A protein surface built mostly of strands poses an awkward chemical problem, since it tends to offer few deep pockets in which to bury a side chain. The site considered here, on a minor tail protein, mixes valines, serines and threonines with a tyrosine and an arginine, and has glutamates in the neighboring loops. An antibody must cover the greasy patches while finding partners for the polar groups and charges it shields from water.

The target sequence is: MTTVKQHKRSYANYLGSLGGTPEEPKNTVAPSITGTAQVGGTLTSNGGTWTGRPTPNLSRVWSAGGVVIVGATGLTYDPIVGDIGKTITVSVTGYSHEGRVTVTSIATTAVIGAE

The starting antibody Fv is: VH: QVQLQESGPGLVKPSETLSVTCTVSGGSISSAYVEWGWIRQPPGKGLEWIGSILNGALTFYNPSLKSRVTISVDTSKNQFSLKLSSVTAADTAVYYCARTRLDEINGRGVYEPTWFEHWGQGTLVTVSS VL: DIQMTQSPSTLSASVGDSVTITCRASQSVSSKLAWYQQKPGKAPKLLIYKASSLQSGVPSRFSGSGSGTEFTLTISSLQPDDFATYYCQQDRFTPFTFGQGTKLEIK

Here is the predicted structure of the unmutated complex.
């Protein structure tokens, strides 16, 4: 096997694995939240539907009352007492080397106290 | 308005870790749709983006530095910090912190990265024995 | 990475002149291009964003144009305060990258 032959094949495989022209991330269905906005409850994020080449990576952060909850990056969030009276959103960032887009969910109802 | 101020060690020995901290005033490090960045400039040379942290959570690093760089946030002090490990003389530079606000597309809660409109004054870090 | 190439590297001009600085990207960055002014010992200052939008508080003698791979910064009727170094920066792709700079010197 020659080095020239190997490079040409690798380049062709790279283009084929991308499935066509590189494309920036786009959100086609918005992120959403399900679950109970209540202390002791669990909110679950859905990242929405995304297109792009390569397929975007998704990252998320939760916010309460429009203020980022630093460190709250998981698929779920459990509201705390400090959240009572605030609405919860999740912001999802789709990213790749072709770009970045951040989209925020519709807010939950205001967090209520435990039952 | 938002103000940014860098503080750093001044001098770091080769192979050690460079650490610079940016203190934010007139705004919150936890503001939504804000990206906090680090840019450096070797004396007499051009600008190089080091990395950024988006919404206090998602980091993006320059691939040329990725294995050596960490950006973190301390919300209790309203600060974000840069650590650059295994430094050499090539890492001597003025280090700037900067802020950008994501640009909203179509008014529909869709945001993209933008330009750096707020900069600190910079702090020189020299790597020397 | 997107290479940003400015020309000229150095430009000499007199107060009252009009000058143009060019920035070329190695691939299309659409209109995601910013221009900065930097004076010695100071941080960069944003002048133009989105290729042609003037930042608040920047004099109207500064203007930007271009899209895709080729961009220009034009400074009409140069003032003494305009002698500085100018950088372009693309913000389309990570890593964000800067041109090497254009030093505008008094003649």
């Amino acid at each position: 096997m020659t080095t020239v032959k190997q490079h040409k094949r690798s380049y062709a495989n790279y283009l084929g694995s991308l499935g066509g022209t590189p494309e920036e991330p786009k959100n086609t269905v918005a992120p959403s939240i399900t679950g109970t906005a209540q202390v002791g409850g669990t909110l679950t994020s859905n990242g929405g539907t995304w297109t792009g080449r390569p397929t975007p990576n998704l990252s998320r952060v939760w916010s309460a009352g429009g203020v980022v909850i630093v460190g709250a990056t998981g698929l779920t969030y459990d509201p705390i007492v400090g959240d009572i009276g605030k609405t919860i959103t999740v912001s999802v960032t789709g990213y790749s080397h072709e770009g970045r887009v951040t989209v925020t969910s519709i807010a939950t109802t205001a967090v209520i106290g435990a039952e | 308005q938002v103000q940014l101020q860098e503080s750093g060690p001044g001098l770091v020995k080769p192979s050690e870790t460079l650490s610079v901290t940016c203190t934010v005033s007139g705004g919150s490090i936890s503001s939504a749709y804000v990206e906090w960045g680090w840019i450096r400039q070797p004396p007499g040379k051009g600008l190089e983006w080091i990395g950024s942290i988006l919404n206090g959570a998602l980091t993006f690093y320059n691939p040329s530095l990725k294995s050596r760089v960490t950006i973190s946030v301390d919300t209790s002090k309203n600060q974000f910090s840069l650590k650059l490990s295994s430094v050499t003389a090539a890492d001597t530079a003025v280090y700037y912190c900067a802020r950008t606000r994501l640009d909203e597309i179509n008014g529909r809660g869709v945001y993209e990265p933008t330009w750096f409109e707020h900069w600190g004054q910079g702090t020189l870090v020299t790597v020397s024995s | 990475d997107i290479q940003m190439t400015q020309s000229p590297s150095t430009l000499s001009a007199s107060v009252g002149d009009s000058v143009t600085i060019t920035c070329r990207a190695s691939q299309s960055v659409s209109s995601k291009l910013a221009w900065y002014q930097q004076k010695p010992g100071k941080a960069p200052k944003l002048l133009i964003y989105k290729a042609s939008s003037l930042q608040s508080g920047v004099p109207s003698r500064f203007s930007g144009s271009g899209s895709g791979t080729e961009f220009t910064l034009t400074i009409s009727s140069l003032q003494p305060d305009d002698f500085a170094t100018y950088y372009c920066q693309q913000d389309r792709f990570t890593p964000f990258t800067f041109g090497q700079g254009t030093k505008l010197e008094i003649k």

All structures here are models, and every effect on binding comes from a computed score, not an experiment. Antibody residues carry H: for the heavy chain or L: for the light chain, target residues have no prefix, and numbering runs sequentially along each chain.

In the starting model, CDR-H1 and CDR-H2 reach the target's Val61 and Val68, and CDR-H2 also covers Thr93 and Tyr95. CDR-H3 runs alongside Thr102 and Val103, H:Glu35 pairs with Arg100, and CDR-L3 meets Glu24 and Glu98. Each variant is made from the best design so far and compared with it.

The first variant puts phenylalanine in place of H:Tyr111 and is predicted to bind about as tightly as the start. This CDR-H3 tyrosine rests against Thr102 and makes a backbone-to-backbone hydrogen bond with it. Phenylalanine loses the packing but keeps the bond, which needs no particular side chain. The hydroxyl seems to contribute little, but removing it gains nothing, so tyrosine stays.

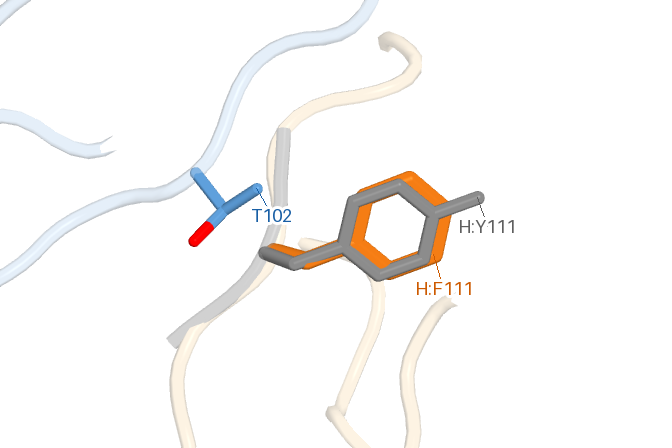
Phenylalanine in place of H:Tyr111 beside Thr102, with the old side chain gray, the new one orange and the target blue. These views use one predicted model apiece and draw its polar contacts as dashes; the text goes by what most predictions agree on, which may be fewer bonds.

Asparagine in place of L:Arg92 is inferior by the score. The arginine, in CDR-L3, forms a salt bridge with Glu24 and a hydrogen bond to the backbone of Glu98. The variant cannot be placed reliably on the target, so its contacts are unknown. A short, neutral amide probably lacks both the reach and the charge that this acidic corner calls for, and arginine is retained.

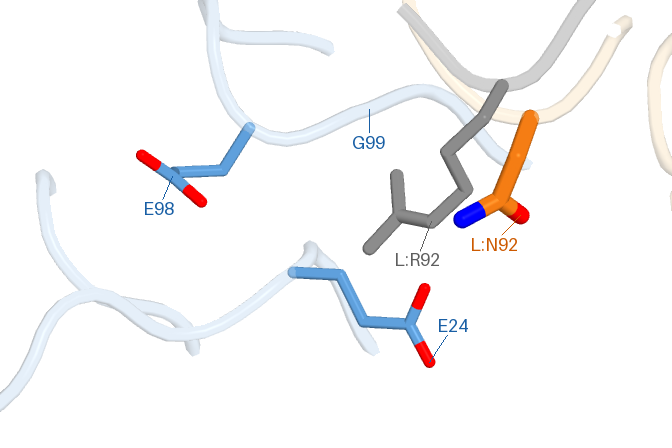
Asparagine in place of L:Arg92, with the target's Glu24, Glu98 and Gly99.

With tryptophan in place of H:Ser31, aspartate in place of H:Phe60 and valine in place of H:Leu102, the antibody is predicted to bind more weakly. H:Ser31 only grazes Val68, as H:Leu102 does Thr102, whereas H:Phe60 lies against Tyr95 and Arg100. No trustworthy model of the new complex emerges. Losing the aromatic ring is a plausible cause, but the three swaps cannot be judged separately, and all are dropped.

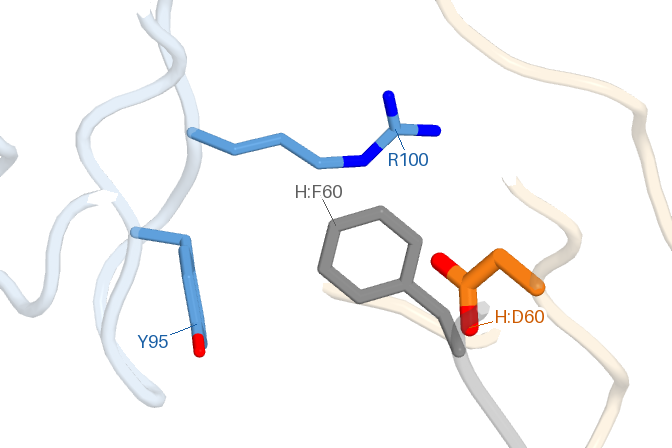
Aspartate in place of H:Phe60, with the target's Tyr95 and Arg100.

Isoleucine in place of H:Ser30 leaves the score essentially level. The backbone hydrogen bond from this CDR-H1 position to Val68 survives, and the larger side chain adds contact with Val67 and Val70. Hydrocarbon against valine is a sensible match, yet extra contact need not improve a design, perhaps because at the rim it remains partly exposed. Serine stays.

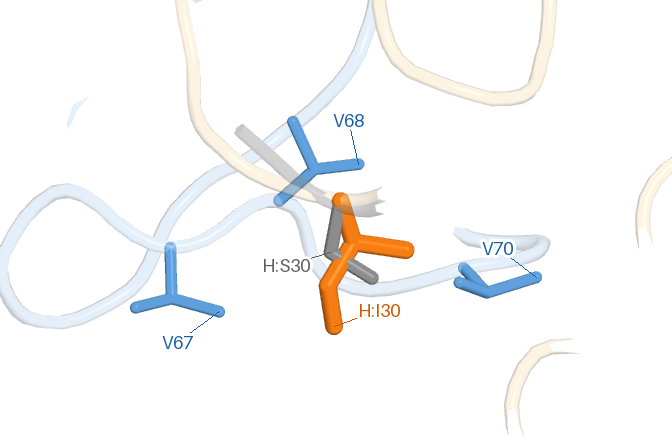
Isoleucine in place of H:Ser30, near the target's Val67, Val68 and Val70.

A variant with serine in place of H:Leu54 is predicted to bind far more weakly and is set aside. The leucine, in CDR-H2, makes only glancing contact with Thr93, Arg100 and Thr102, and the serine variant has no dependable bound position. Such light contacts hardly explain so large a loss. The leucine may fill space between those residues or support its own loop, jobs that a small polar side chain would do poorly.

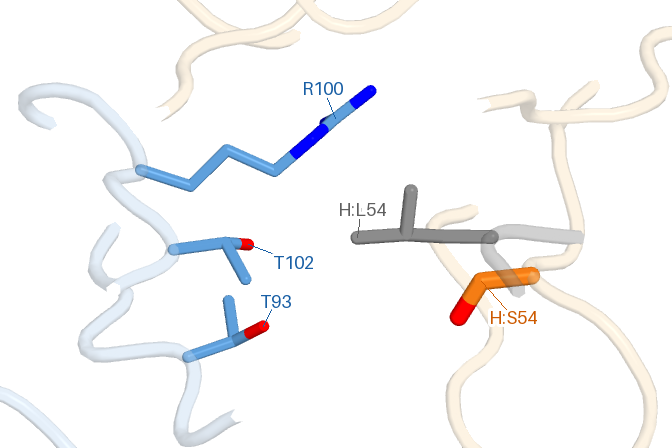
Serine in place of H:Leu54, with the target's Thr93, Arg100 and Thr102.

Asparagine in place of H:Tyr33 is superior by the score. The tyrosine, in CDR-H1, hydrogen-bonds to Thr104, while the asparagine only brushes Ser91 and Thr104, so the contacts do not account for the gain. One possibility is that a compact amide fits beside these small hydroxyl-bearing residues more comfortably than a bulky ring. This variant becomes the best design so far, and H:Asn33 is carried forward.

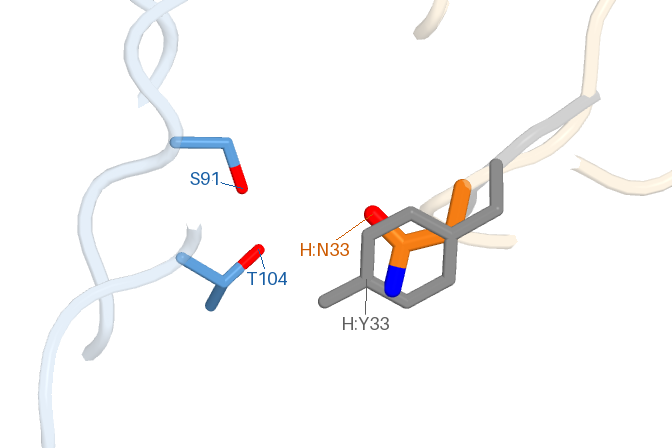
Asparagine in place of H:Tyr33, near the target's Ser91 and Thr104.

Tryptophan in place of H:Phe60 is predicted to bind more weakly. The indole contacts Tyr95 and Arg100 just as the phenyl ring does, but elsewhere L:Arg92 no longer packs against Glu24. Aromatic rings generally pair well with tyrosine and with the flat end of arginine, so the trouble may be size, with the larger ring nudging the rest of the interface. Phenylalanine remains.

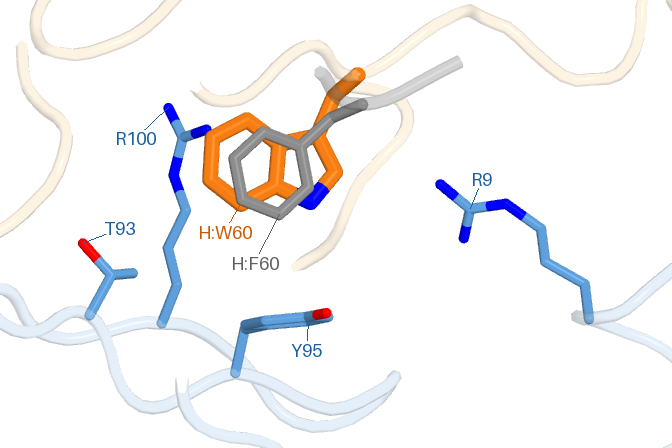
Tryptophan in place of H:Phe60, with the target's Arg9, Thr93, Tyr95 and Arg100.

Combining tyrosine in place of H:Phe60, glutamine in place of H:Pro113 and glutamate in place of L:Phe96 gives a variant that is far inferior by the score. The tyrosine keeps the contacts with Tyr95 and Arg100. The glutamine gives up proline's packing on Arg100, while the glutamate forms a salt bridge to that arginine, which L:Phe96 only skims.

The antibody also shifts on the target. H:Asn33 gains hydrogen bonds to Ser91 and Thr104, and L:Lys32 pairs with Glu24, but H:Asn55 leaves Val68, H:Leu58 leaves Tyr95 and the framework residue H:Thr75 leaves Val70. The new polar bonds apparently fail to repay the lost packing. No single swap can be blamed, and none is kept.

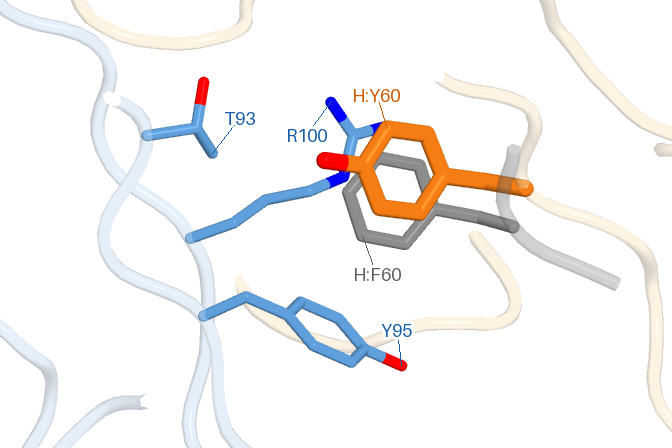
Tyrosine in place of H:Phe60, with the target's Thr93, Tyr95 and Arg100.

Leucine in place of H:Ser30, tyrosine in place of H:Leu58 and glutamate in place of L:Phe96 together weaken predicted binding. The new leucine keeps the backbone bond to Val68 and touches Val67, Val68 and Val70. The tyrosine stays on Ser59 but abandons Thr93 and Tyr95 for Arg60 and Thr73, bonding to the Arg60 backbone. The glutamate again pairs with Arg100.

The antibody moves here too, gaining the same H:Asn33 and L:Lys32 bonds while parting H:Ala57 from Val61, H:Thr75 from Val70 and H:Leu102 from Thr102. Both shifted variants contain L:Glu96, which casts suspicion on a second acid near Arg100, although that swap is not isolated. The best design so far is unchanged.

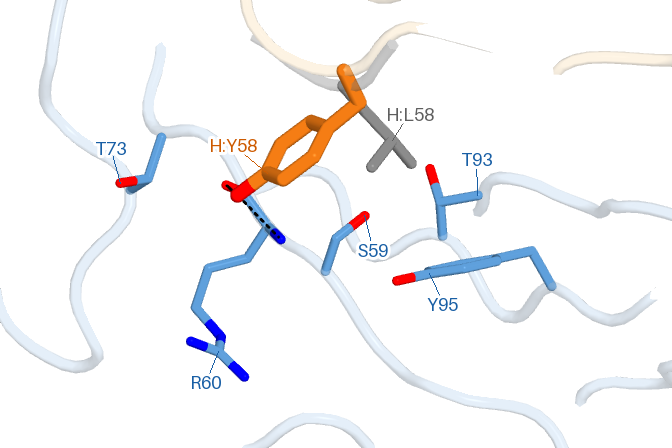
Tyrosine in place of H:Leu58, with the target's Ser59, Arg60, Thr73, Thr93 and Tyr95.

With aspartate in place of L:Pro95, the antibody is predicted to bind far more tightly. Neither residue makes lasting contact with the target. The change appears next door, where L:Thr94 now hydrogen-bonds to the backbones of Ser96 and Gly99 and packs against His97. Proline restricts the shape of a backbone, so replacing it probably lets CDR-L3 settle against this turn in the target. Whether aspartate's charge also matters is unknown. L:Asp95 joins H:Asn33 in the best design so far.

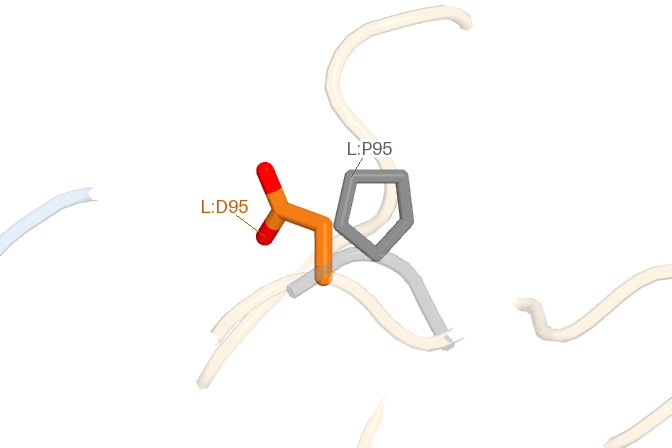
Aspartate in place of L:Pro95, with no target residue near enough to be drawn.

Valine in place of H:Ala32 makes no appreciable difference to the score. Alanine lies at the fringe of Ser63, Gly66 and Val68. Valine packs on Gly66 and Val68, and its backbone bonds to that of Gly66. As at H:Ser30, this edge accepts more hydrocarbon without rewarding it, and alanine stays.

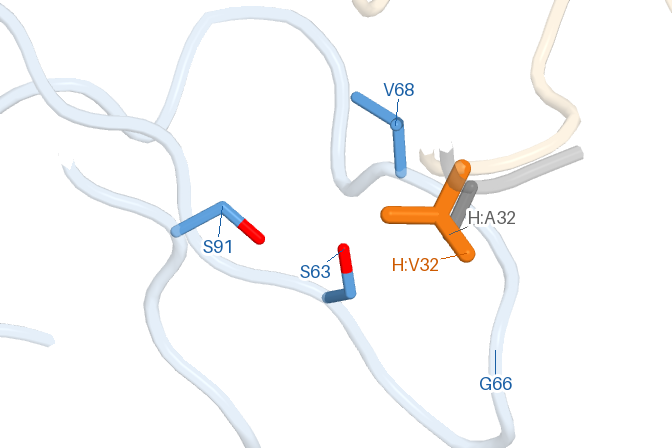
Valine in place of H:Ala32, with the target's Ser63, Gly66, Val68 and Ser91.

A variant carrying isoleucine in place of H:Thr100, histidine in place of H:Arg101 and tyrosine in place of L:Asp91 is superior by the score. None of these positions holds a steady contact with the target, before or after. Elsewhere, H:Ala32 settles on Gly66 and H:Asn33 bonds to Ser91 and Thr104, while packing is lost between H:Thr75 and Val70, H:Tyr111 and Thr102, and L:Thr94 and Gly99. The swaps may adjust how the CDR3 loops support the binding surface. The credit belongs to the group, and all three are carried forward.

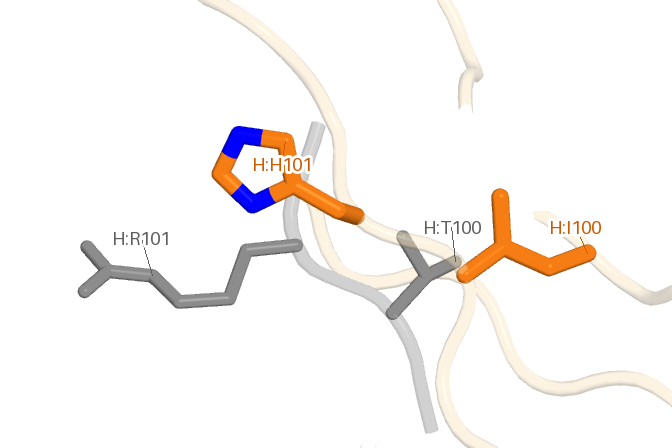
Isoleucine in place of H:Thr100 and histidine in place of H:Arg101, with no target residue close enough to show.

Phenylalanine in place of H:Gly109, glycine in place of L:Lys32 and asparagine in place of L:Thr94 yield a variant predicted to bind more weakly. The phenylalanine keeps glycine's backbone bond to Thr104 and adds packing there, and H:Tyr111 regains Thr102. The asparagine preserves the bonds to Ser96 and Gly99, trades His97 for contact with Gly99 and Arg100, and hydrogen-bonds to the arginine. Glycine, however, removes the salt bridge that L:Lys32 makes with Glu24 in the best design so far. That loss could outweigh the additions, though the swaps are not separated. All three are discarded.

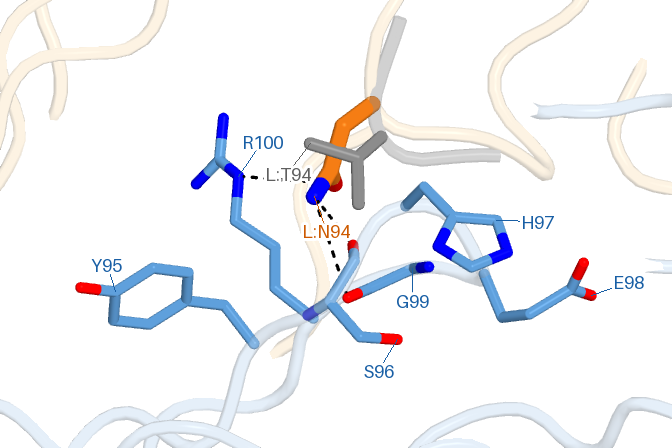
Asparagine in place of L:Thr94, beside the target's Tyr95, Ser96, His97, Glu98, Gly99 and Arg100.

Serine in place of H:Gly109, taken alone, scores about the same as the best design so far. The backbone bond to Thr104 persists, and the side chain adds some contact with that residue. This CDR-H3 position seems to contribute mainly through its backbone, and glycine is left in place.

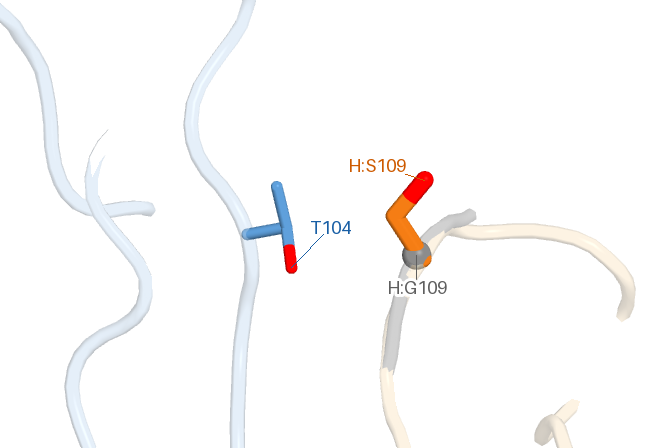
Serine in place of H:Gly109, beside the target's Thr104.

Glutamate in place of H:Phe60 is predicted to bind far more weakly and is rejected. An acid beside Arg100 might look attractive, but it only packs against the arginine, forms no salt bridge and loses Tyr95. H:Leu58 also leaves Ser59, and L:Thr94 loses its Ser96 bond and His97 contact. Regained packing of H:Thr75 on Val70 and L:Thr94 on Gly99 does not compensate. With every replacement here scoring lower, alone or in company, the position seems to suit an uncharged ring of phenylalanine's size.

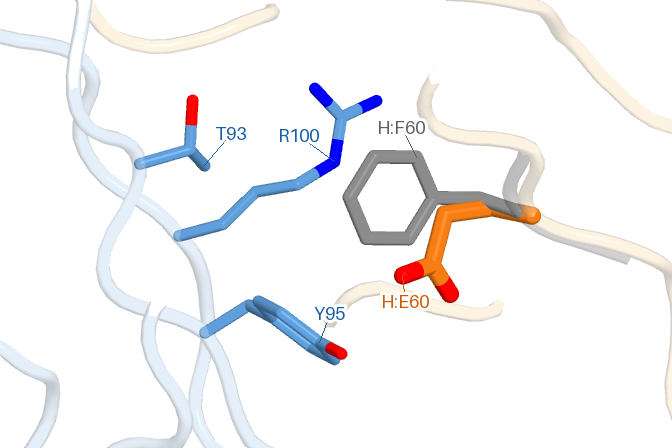
Glutamate in place of H:Phe60, with the target's Thr93, Tyr95 and Arg100.

The best design overall carries H:Asn33, H:Ile100, H:His101, L:Tyr91 and L:Asp95. It is far superior to the start by the score, and its interface is modelled with confidence.

Its sequence is: VH: QVQLQESGPGLVKPSETLSVTCTVSGGSISSANVEWGWIRQPPGKGLEWIGSILNGALTFYNPSLKSRVTISVDTSKNQFSLKLSSVTAADTAVYYCARIHLDEINGRGVYEPTWFEHWGQGTLVTVSS VL: DIQMTQSPSTLSASVGDSVTITCRASQSVSSKLAWYQQKPGKAPKLLIYKASSLQSGVPSRFSGSGSGTEFTLTISSLQPDDFATYYCQQYRFTDFTFGQGTKLEIK

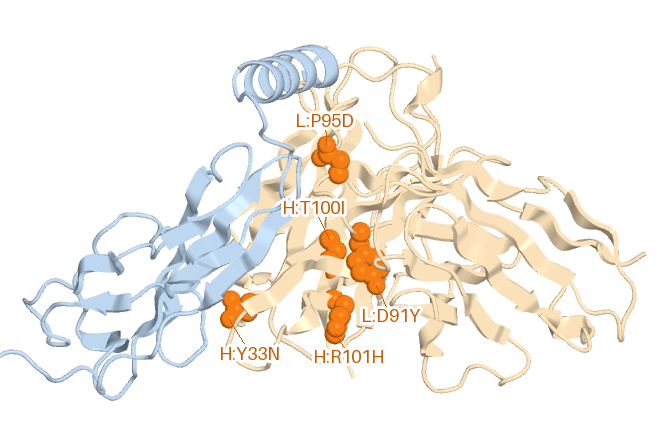
The whole final complex, with the target pale blue, the antibody pale orange and the side chains that differ from the start as orange spheres.

For this target, the predictions favor a nonpolar center, with H:Phe60 against Tyr95 and Arg100, H:Leu54 on Thr93, and H:Leu58 across Ser59, Thr93 and Tyr95. In the best model, H:Glu35 supplies the countercharge to Arg100 and H:Pro113 packs against it. The acidic corner appears to want long, positive side chains, with L:Arg92 reaching Glu24 and Glu98 and L:Lys32 reaching Glu24. Beside Ser91 and Thr104, the compact amide of H:Asn33 is preferred to tyrosine.

The predictions also favor attention to loop shape. Aspartate in place of L:Pro95 brings L:Thr94 onto the target's backbone, and H:Ile100, H:His101 and L:Tyr91 help as a set without direct contact. Backbone bonds from H:Ser30, H:Ala32, H:Gly109 and H:Tyr111 hold the edges, where the single swaps tried bring no gain. The changes to avoid are enlarging or charging H:Phe60, making H:Leu54 small and polar, removing positive charge near Glu24, and pursuing new salt bridges at the expense of the central packing.